Engineer: The target is a DUF3489 domain-containing protein from an uncultured Roseobacter sp.

Target sequence: MTITHSSNQRTGVSGRARARPTRQAELRKLLARKSGASIAQIQKTFGWQPHTVRAAISAQRKSGSVIVRSKTDKGSMYRIVEESGSQ

Starting nanobody, numbered sequentially like the target: EVQLVESGGGLVQAGGSLRLSCAASGRTSSISAVGWFRQAPGKERTFVARIKLASGSTYYADSVKGRFTISRDNAKNTVYLQMNSLKPEDTAIYYCAAPLRGELEGIFEYWGQGTQVTVSS

Co-folded model of the target and the binder:
């Protein structure tokens, strides 16, 4: 389910041009940055509710990414420190 | 609530070996895995290895495969990192870390204070 399109999904959404990365790939890029990202930053970037953001982070970890959490004055920051396709 | 203490760091010649220990105390039943991370001067902290405490399942960064071995002694609440064939690029502060149980389980959050490893050429 793509969050940007609501509950009435269209099959054509997945058929967008290959020049645009998937939401999962975009999230992975954001989390792989030096600073990582907070829940709020991810919400703003993707238009997601907090529970959807947490589920997406969990999916990244379950796909094999090693994720660390650090506290900052802007809240908890999540960062991918190792991208693995396997466990 | 969970405290992690690293030990075993030091100065070693290239090609040498060291064994690091990560002793856990406090609410150790709340941790499901232990990971080792390292940070060289002026660089970001990077992943080294991880072990799941129940299954013993391990995972290694490519840069250390075949040279480093992570292991556990659950009776002592201790995880080890055996580092063989050390290279100058392995010089770093080594941190152990454990994930928080709960909503975002498996995300490393509890950190030790670190132990210095210096590999001279």
């Amino acid at each position: 389910m793509t969050i940007t399109h609501s509950s009435n999904q269209r099959t054509g959404v997945s058929g967008r041009a290959r020049a645009r990365p998937t939401r999962q790939a975009e999230l992975r890029k954001l989390l792989a940055r030096k600073s990582g990202a907070s829940i709020a930053q991810i919400q703003k970037t993707f238009g997601w509710q907090p529970h959807t953001v947490r589920a997406a982070i969990s999916a990244q970890r379950k796909s094999g990414s090693v994720i660390v959490r650090s506290k900052t004055d802007k809240g908890s920051m999540y960062r991918i420190v190792e991208e693995s396709g396997s466990q | 609530e969970v405290q992690l203490v690293e030990s075993g760091g030091g100065l070693v010649q290239a090609g040498g070996s060291l064994r690091l220990s990560c002793a856990a105390s406090g609410r150790t039943s709340s941790i499901s895995a232990v990971g080792w991370f390292r940070q060289a001067p002026g660089k970001e902290r990077t992943f080294v290895a991880r072990i799941k405490l129940a299954s013993g399942s391990t995972y290694y960064a490519d840069s250390v495969k075949g040279r480093f071995t992570i292991s556990r002694d659950n009776a002592k609440n201790t995880v080890y990192l055996q580092m063989n064939s050390l290279k100058p690029e392995d010089t770093a502060i080594y941190y152990c870390a454990a994930p928080l149980r709960g909503e975002l389980e498996g995300i490393f959050e509890y950190w030790g204070q670190g132990t210095q490893v210096t590999v001279s050429s």

Analyst: The structures and the effects on binding are all computational predictions, and none has been measured in an experiment.

Engineer: The first step is F108G, in the nanobody's CDR3. What happens?

Analyst: It is expected to hurt. Phe108 rests against the target's Val66 and Val68, while its backbone hydrogen-bonds to that of Ile67 and Arg69, as neighboring strands do. With glycine, the model cannot place the nanobody reliably. Removing the ring and loosening the backbone may undermine that pairing. The starting design remains the reference, our best so far.

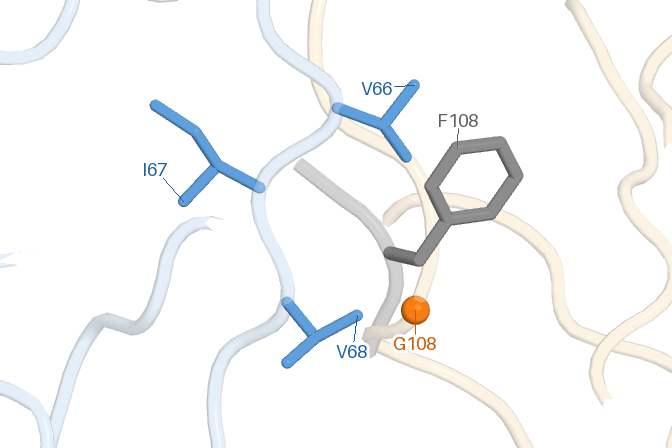
F108G overlaid on the earlier pose near Val66, Ile67 and Val68, with the old side chain gray, the new one orange and target residues blue. Dashes in these pictures mark polar contacts in a single prediction; the text goes by what most predictions agree on, which may be fewer bonds.

Engineer: What about L104M with F108N?

Analyst: This pair is predicted to impair binding, and its pose is uncertain. In the reference, CDR3's Leu104 touches the target's helix at Arg54 and Ile57, along with Tyr78 on a strand. Polar asparagine seems a poor cover for the valines under Phe108, but either edit could be responsible.

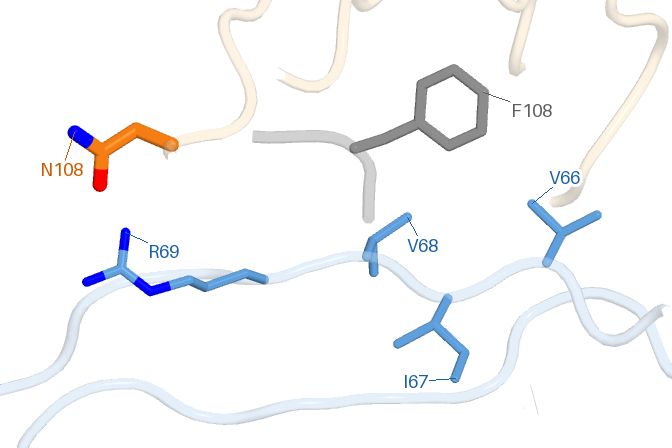
F108N overlaid on the earlier pose, beside target residues Val66 through Arg69.

Engineer: And I107V, also in CDR3?

Analyst: Predicted binding is about unchanged. Valine meets the same target residues as isoleucine: Ile67, Val68, Arg69 and Tyr78. Both are hydrophobic and branch next to the backbone, a shape that suits strands, so the extra carbon appears dispensable. The reference stays.

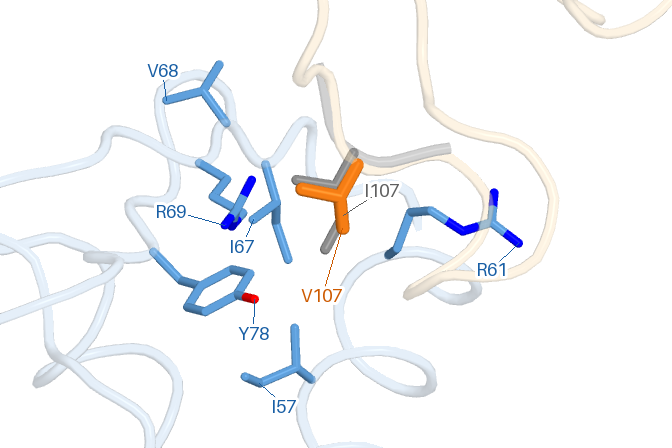
I107V with target residues including Ile67, Val68, Arg69 and Tyr78.

Engineer: Suppose I107V comes with Y59M and L104I.

Analyst: That design is more likely to bind, by the model, and becomes the reference. In CDR2, Tyr59 gives up hydrogen bonds to the target's Glu82 and Ser84, and methionine leans on Val66 instead. Ile104 keeps leucine's partners and adds the target's Ser58, while Val107 keeps its contacts. Since I107V alone is predicted to be neutral, the gain probably comes from 59, 104 or both.

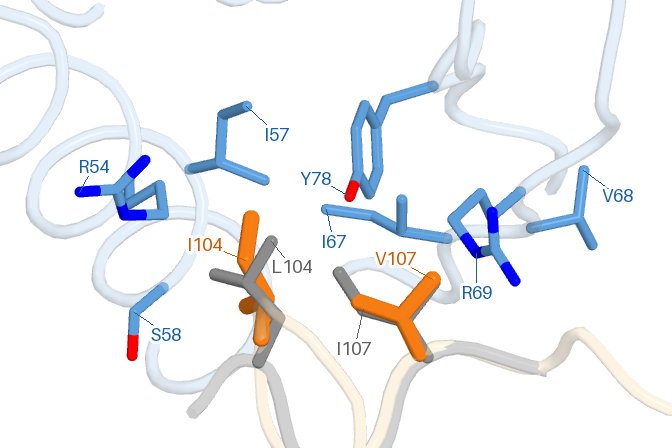
I107V and L104I among target residues including Arg54, Ile57, Ser58, Val68 and Tyr78.

Engineer: Next come I104L, V107F and F108H together.

Analyst: They are expected to hurt badly, and no dependable pose emerges. Phenylalanine may crowd the space Val107 fills beside the target's Ile67 and Tyr78, and histidine brings polarity to the valines under 108. Position 104 changes too, so the blame cannot be assigned. We keep the reference.

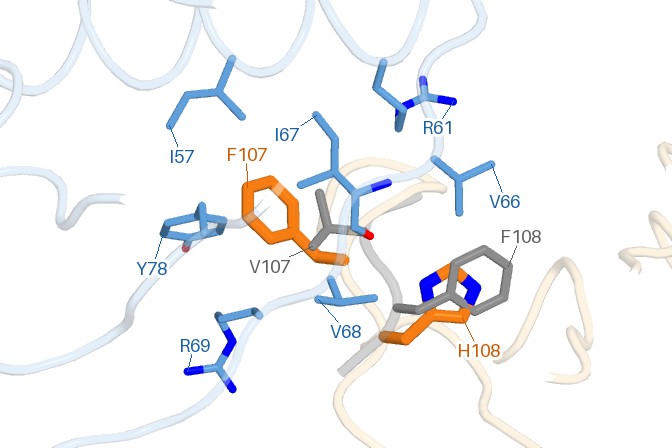
V107F and F108H overlaid on the earlier pose, near target residues Val66 through Arg69 and Tyr78.

Engineer: What does L100G do in CDR3?

Analyst: It is predicted to improve binding, so it joins the reference. Neither leucine nor glycine makes lasting contact with the target, and the contacts offer no explanation. Glycine might let the loop bend more comfortably.

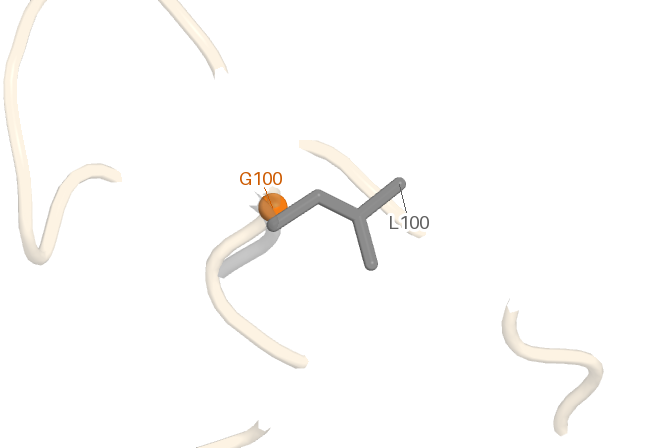
L100G, with no target residue close enough to show.

Engineer: How about I104Y?

Analyst: By the model, this variant is less likely to bind. Tyrosine reaches the target's Ile39 and Val53 and retains Arg54, Ile57 and Tyr78, but leaves Ser58. Elsewhere, the nanobody's framework Glu44 loses its salt bridge to the target's Arg79. The larger ring may shift how the nanobody sits, so we keep Ile104.

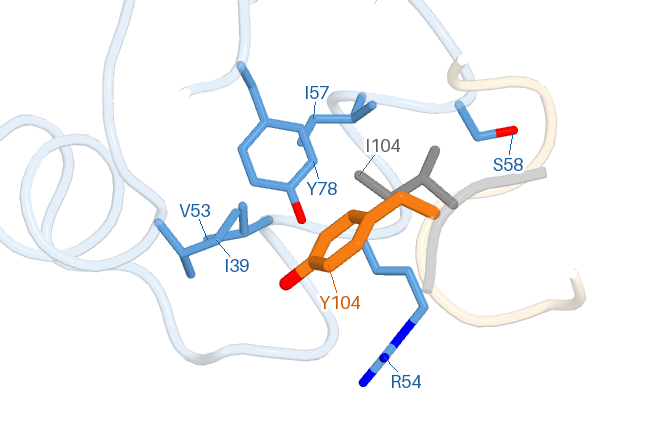
I104Y with target residues Ile39, Val53, Arg54, Ile57, Ser58 and Tyr78.

Engineer: And P99A in CDR3?

Analyst: That edit is expected to help and is carried forward. Position 99 has no persistent target contact before or after. In the framework, Glu44 gains a salt bridge to the target's Lys34, while Arg45 loses a hydrogen bond to the backbone of the target's Arg79. Releasing proline's constraint may let the nanobody settle differently, though that trade does not clearly explain the gain.

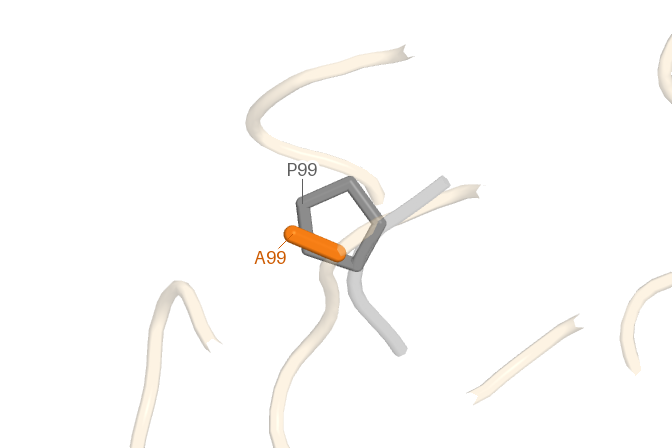
P99A, with no target residue near enough to draw.

Engineer: What follows from V34M, M59Y and I104L?

Analyst: Together they are predicted to impair binding, and the reference stands. Met59 by now touches the target's Val66, Glu82 and Ser84, and tyrosine drops Val66. Leu104 drops the target's Ser58, and the nanobody's Glu44 loses its bridge to Lys34. This fits the earlier gain at 59 and 104, but the CDR1 edit at 34 could also matter, despite making no regular target contact.

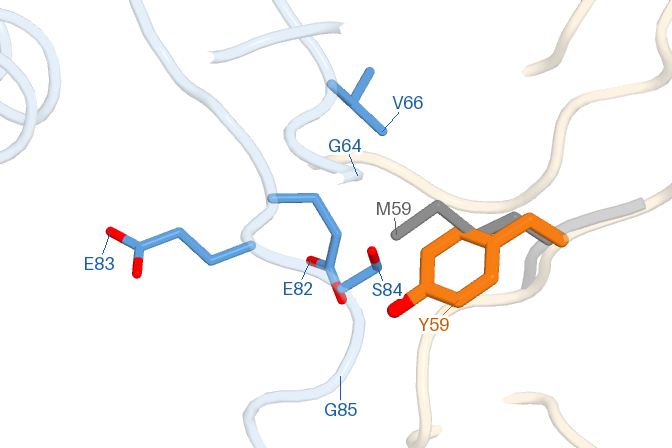
M59Y near target residues including Val66, Glu82 and Ser84.

Engineer: Take F108M on its own.

Analyst: It is expected to hurt, so Phe108 stays. Methionine preserves both the contact with the target's Val66 and Val68 and the backbone pairing, so lost partners do not explain it. A flat, rigid ring may simply cover those valines better than a flexible chain.

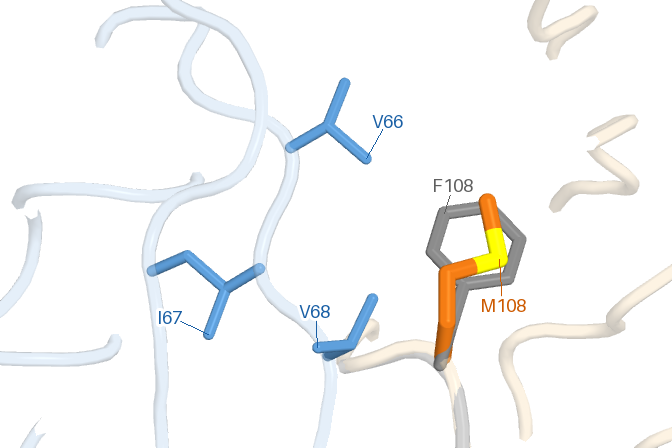
F108M beside the target's Val66, Ile67 and Val68.

Engineer: What is the prediction for V107D?

Analyst: The nanobody is far less likely to bind, by the model, and its placement becomes unreliable. Val107 nestles among the target's Ile67, Val68, Arg69 and Tyr78. Burying a charge there probably costs more than the nearby arginine can repay. The edit is dropped.

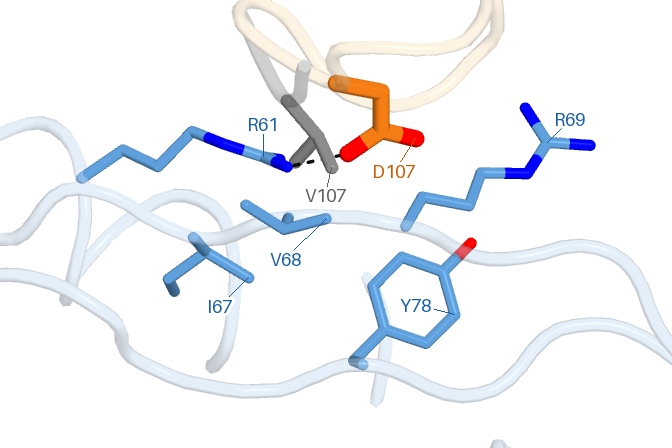
V107D overlaid on the earlier pose, near the target's Arg61, Ile67, Val68, Arg69 and Tyr78.

Engineer: And M59K with V107I?

Analyst: This combination is predicted to improve binding and becomes the reference. Lys59 still lies along the target's Val66 and Glu82, and exchanges the Ser84 contact for a hydrogen bond to the backbone of Glu83. Its long carbon chain and positive tip plausibly suit a hydrophobic spot beside acidic residues. Ile107 has the same partners as valine, which hints that lysine matters more, though no variant isolates it.

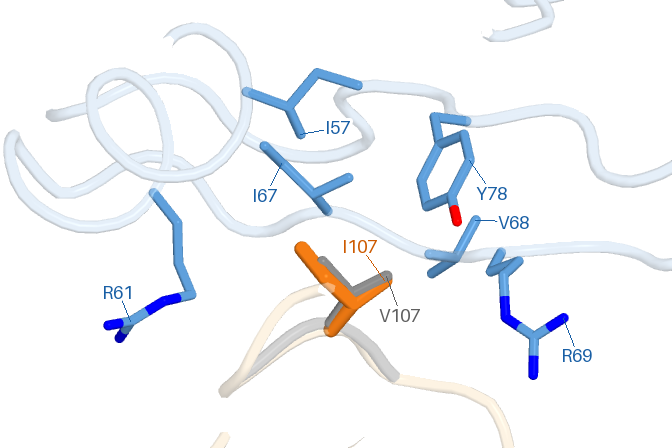
V107I among target residues including Ile67, Val68, Arg69 and Tyr78.

Engineer: How does I104D fare?

Analyst: It is expected to hurt. Aspartate forms salt bridges with the target's Arg54 and Arg69 and hydrogen-bonds to Tyr78, but abandons Ile57 and Ser58. Those polar bonds apparently cannot make up for the lost hydrophobic fit and the cost of taking a charge out of water. Ile104 remains.

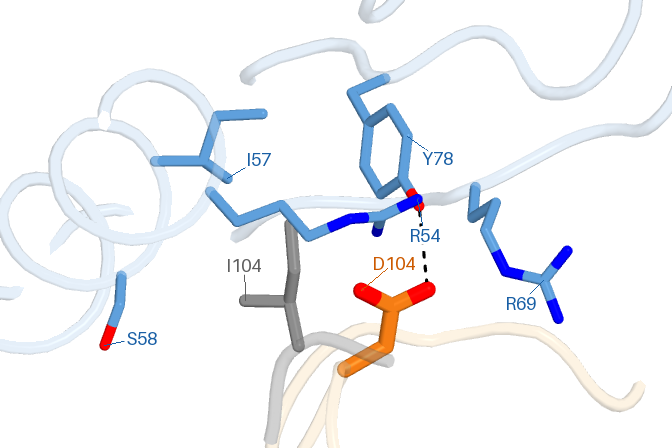
I104D with the target's Arg54, Ile57, Ser58, Arg69 and Tyr78.

Engineer: What about I107L and F108L together?

Analyst: They are predicted to impair binding severely, leaving no trustworthy pose and the reference unchanged. Both positions stay hydrophobic, so shape seems to matter along the target's strand from Val66 to Arg69. Leucine branches farther out than isoleucine and lacks phenylalanine's ring, but the two effects cannot be separated.

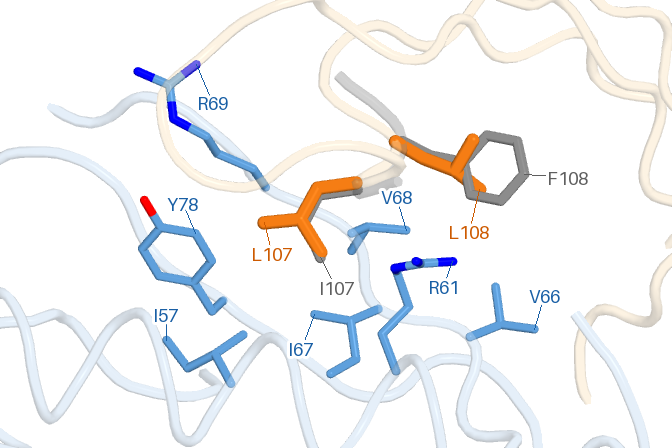
I107L and F108L overlaid on the earlier pose, near target residues Val66 through Arg69 and Tyr78.

Engineer: And I104T?

Analyst: By the model, binding is much less likely. Threonine only grazes the target's Tyr78 and loses Arg54, Ile57 and Ser58. The nanobody's Lys59 also loses its bond to Glu83, although its Arg45 regains the bond to Arg79. Threonine branches like isoleucine but is smaller and polar, so it probably underfills the site without aspartate's compensating salt bridges. We keep isoleucine.

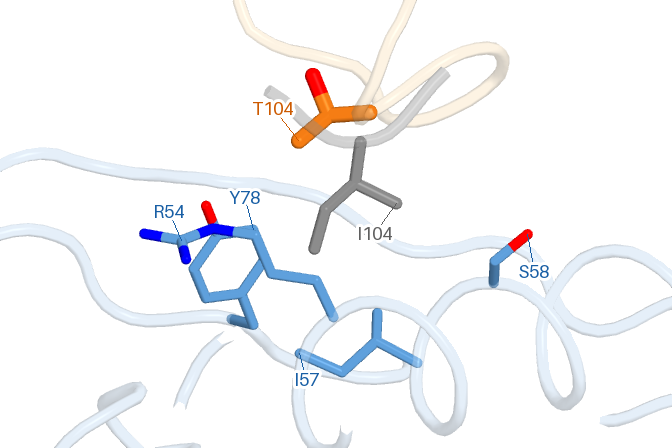
I104T beside the target's Arg54, Ile57, Ser58 and Tyr78.

Engineer: What does E109W do in CDR3?

Analyst: That is expected to hurt, and it is not kept. Glu109 both lies against the target's Arg69 and forms a salt bridge with it. Tryptophan maintains the contact without the charge pairing, which likely accounts for the loss.

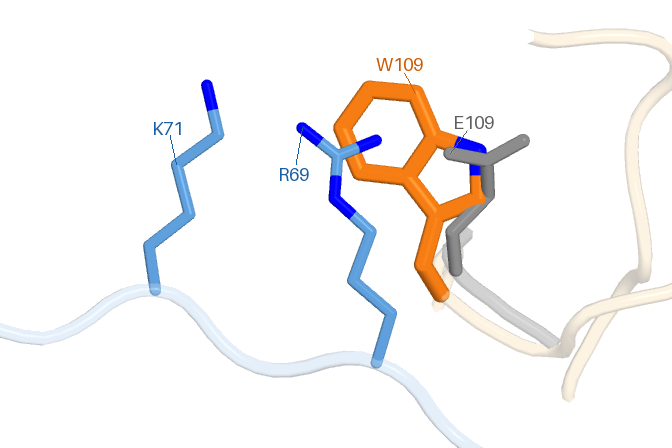
E109W near the target's Arg69 and Lys71.

Engineer: Which design comes out best overall?

Analyst: The reference from the M59K and V107I step. It differs from the start by Y59K, P99A, L100G and L104I, has a confidently modeled interface, and is predicted to bind far better.

Final sequence: EVQLVESGGGLVQAGGSLRLSCAASGRTSSISAVGWFRQAPGKERTFVARIKLASGSTKYADSVKGRFTISRDNAKNTVYLQMNSLKPEDTAIYYCAAAGRGEIEGIFEYWGQGTQVTVSS

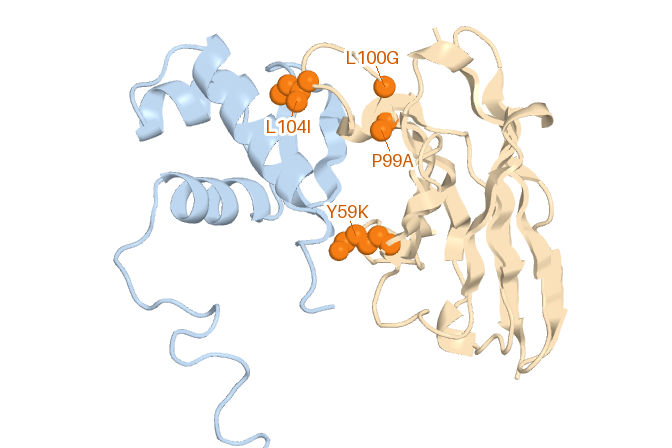
The final complex, with the target pale blue, the nanobody pale orange and side chains that differ from the start as orange spheres.

Engineer: So what does this target want from a binder?

Analyst: The predictions favor a CDR3 that pairs with the target's strand from Val66 to Arg69, with phenylalanine at 108 and isoleucine or valine at 107. Framework Phe37, Phe47 and Trp111 also cover that strand's valines, though no step varies them. Isoleucine is favored at 104, between the target's helix and Tyr78.

Around this core, the nanobody's Glu109 pairs with Arg69, its Glu103 with Arg54, and its Glu44 with Lys34 and Arg79. The best design also has lysine at 59, near the target's acidic Glu82 and Glu83, and small residues at 99 and 100, which seem to act indirectly.

The predictions argue against a charge at 107, polar or bulky replacements at 104, removing the ring at 108 and giving up the negative charge at 109.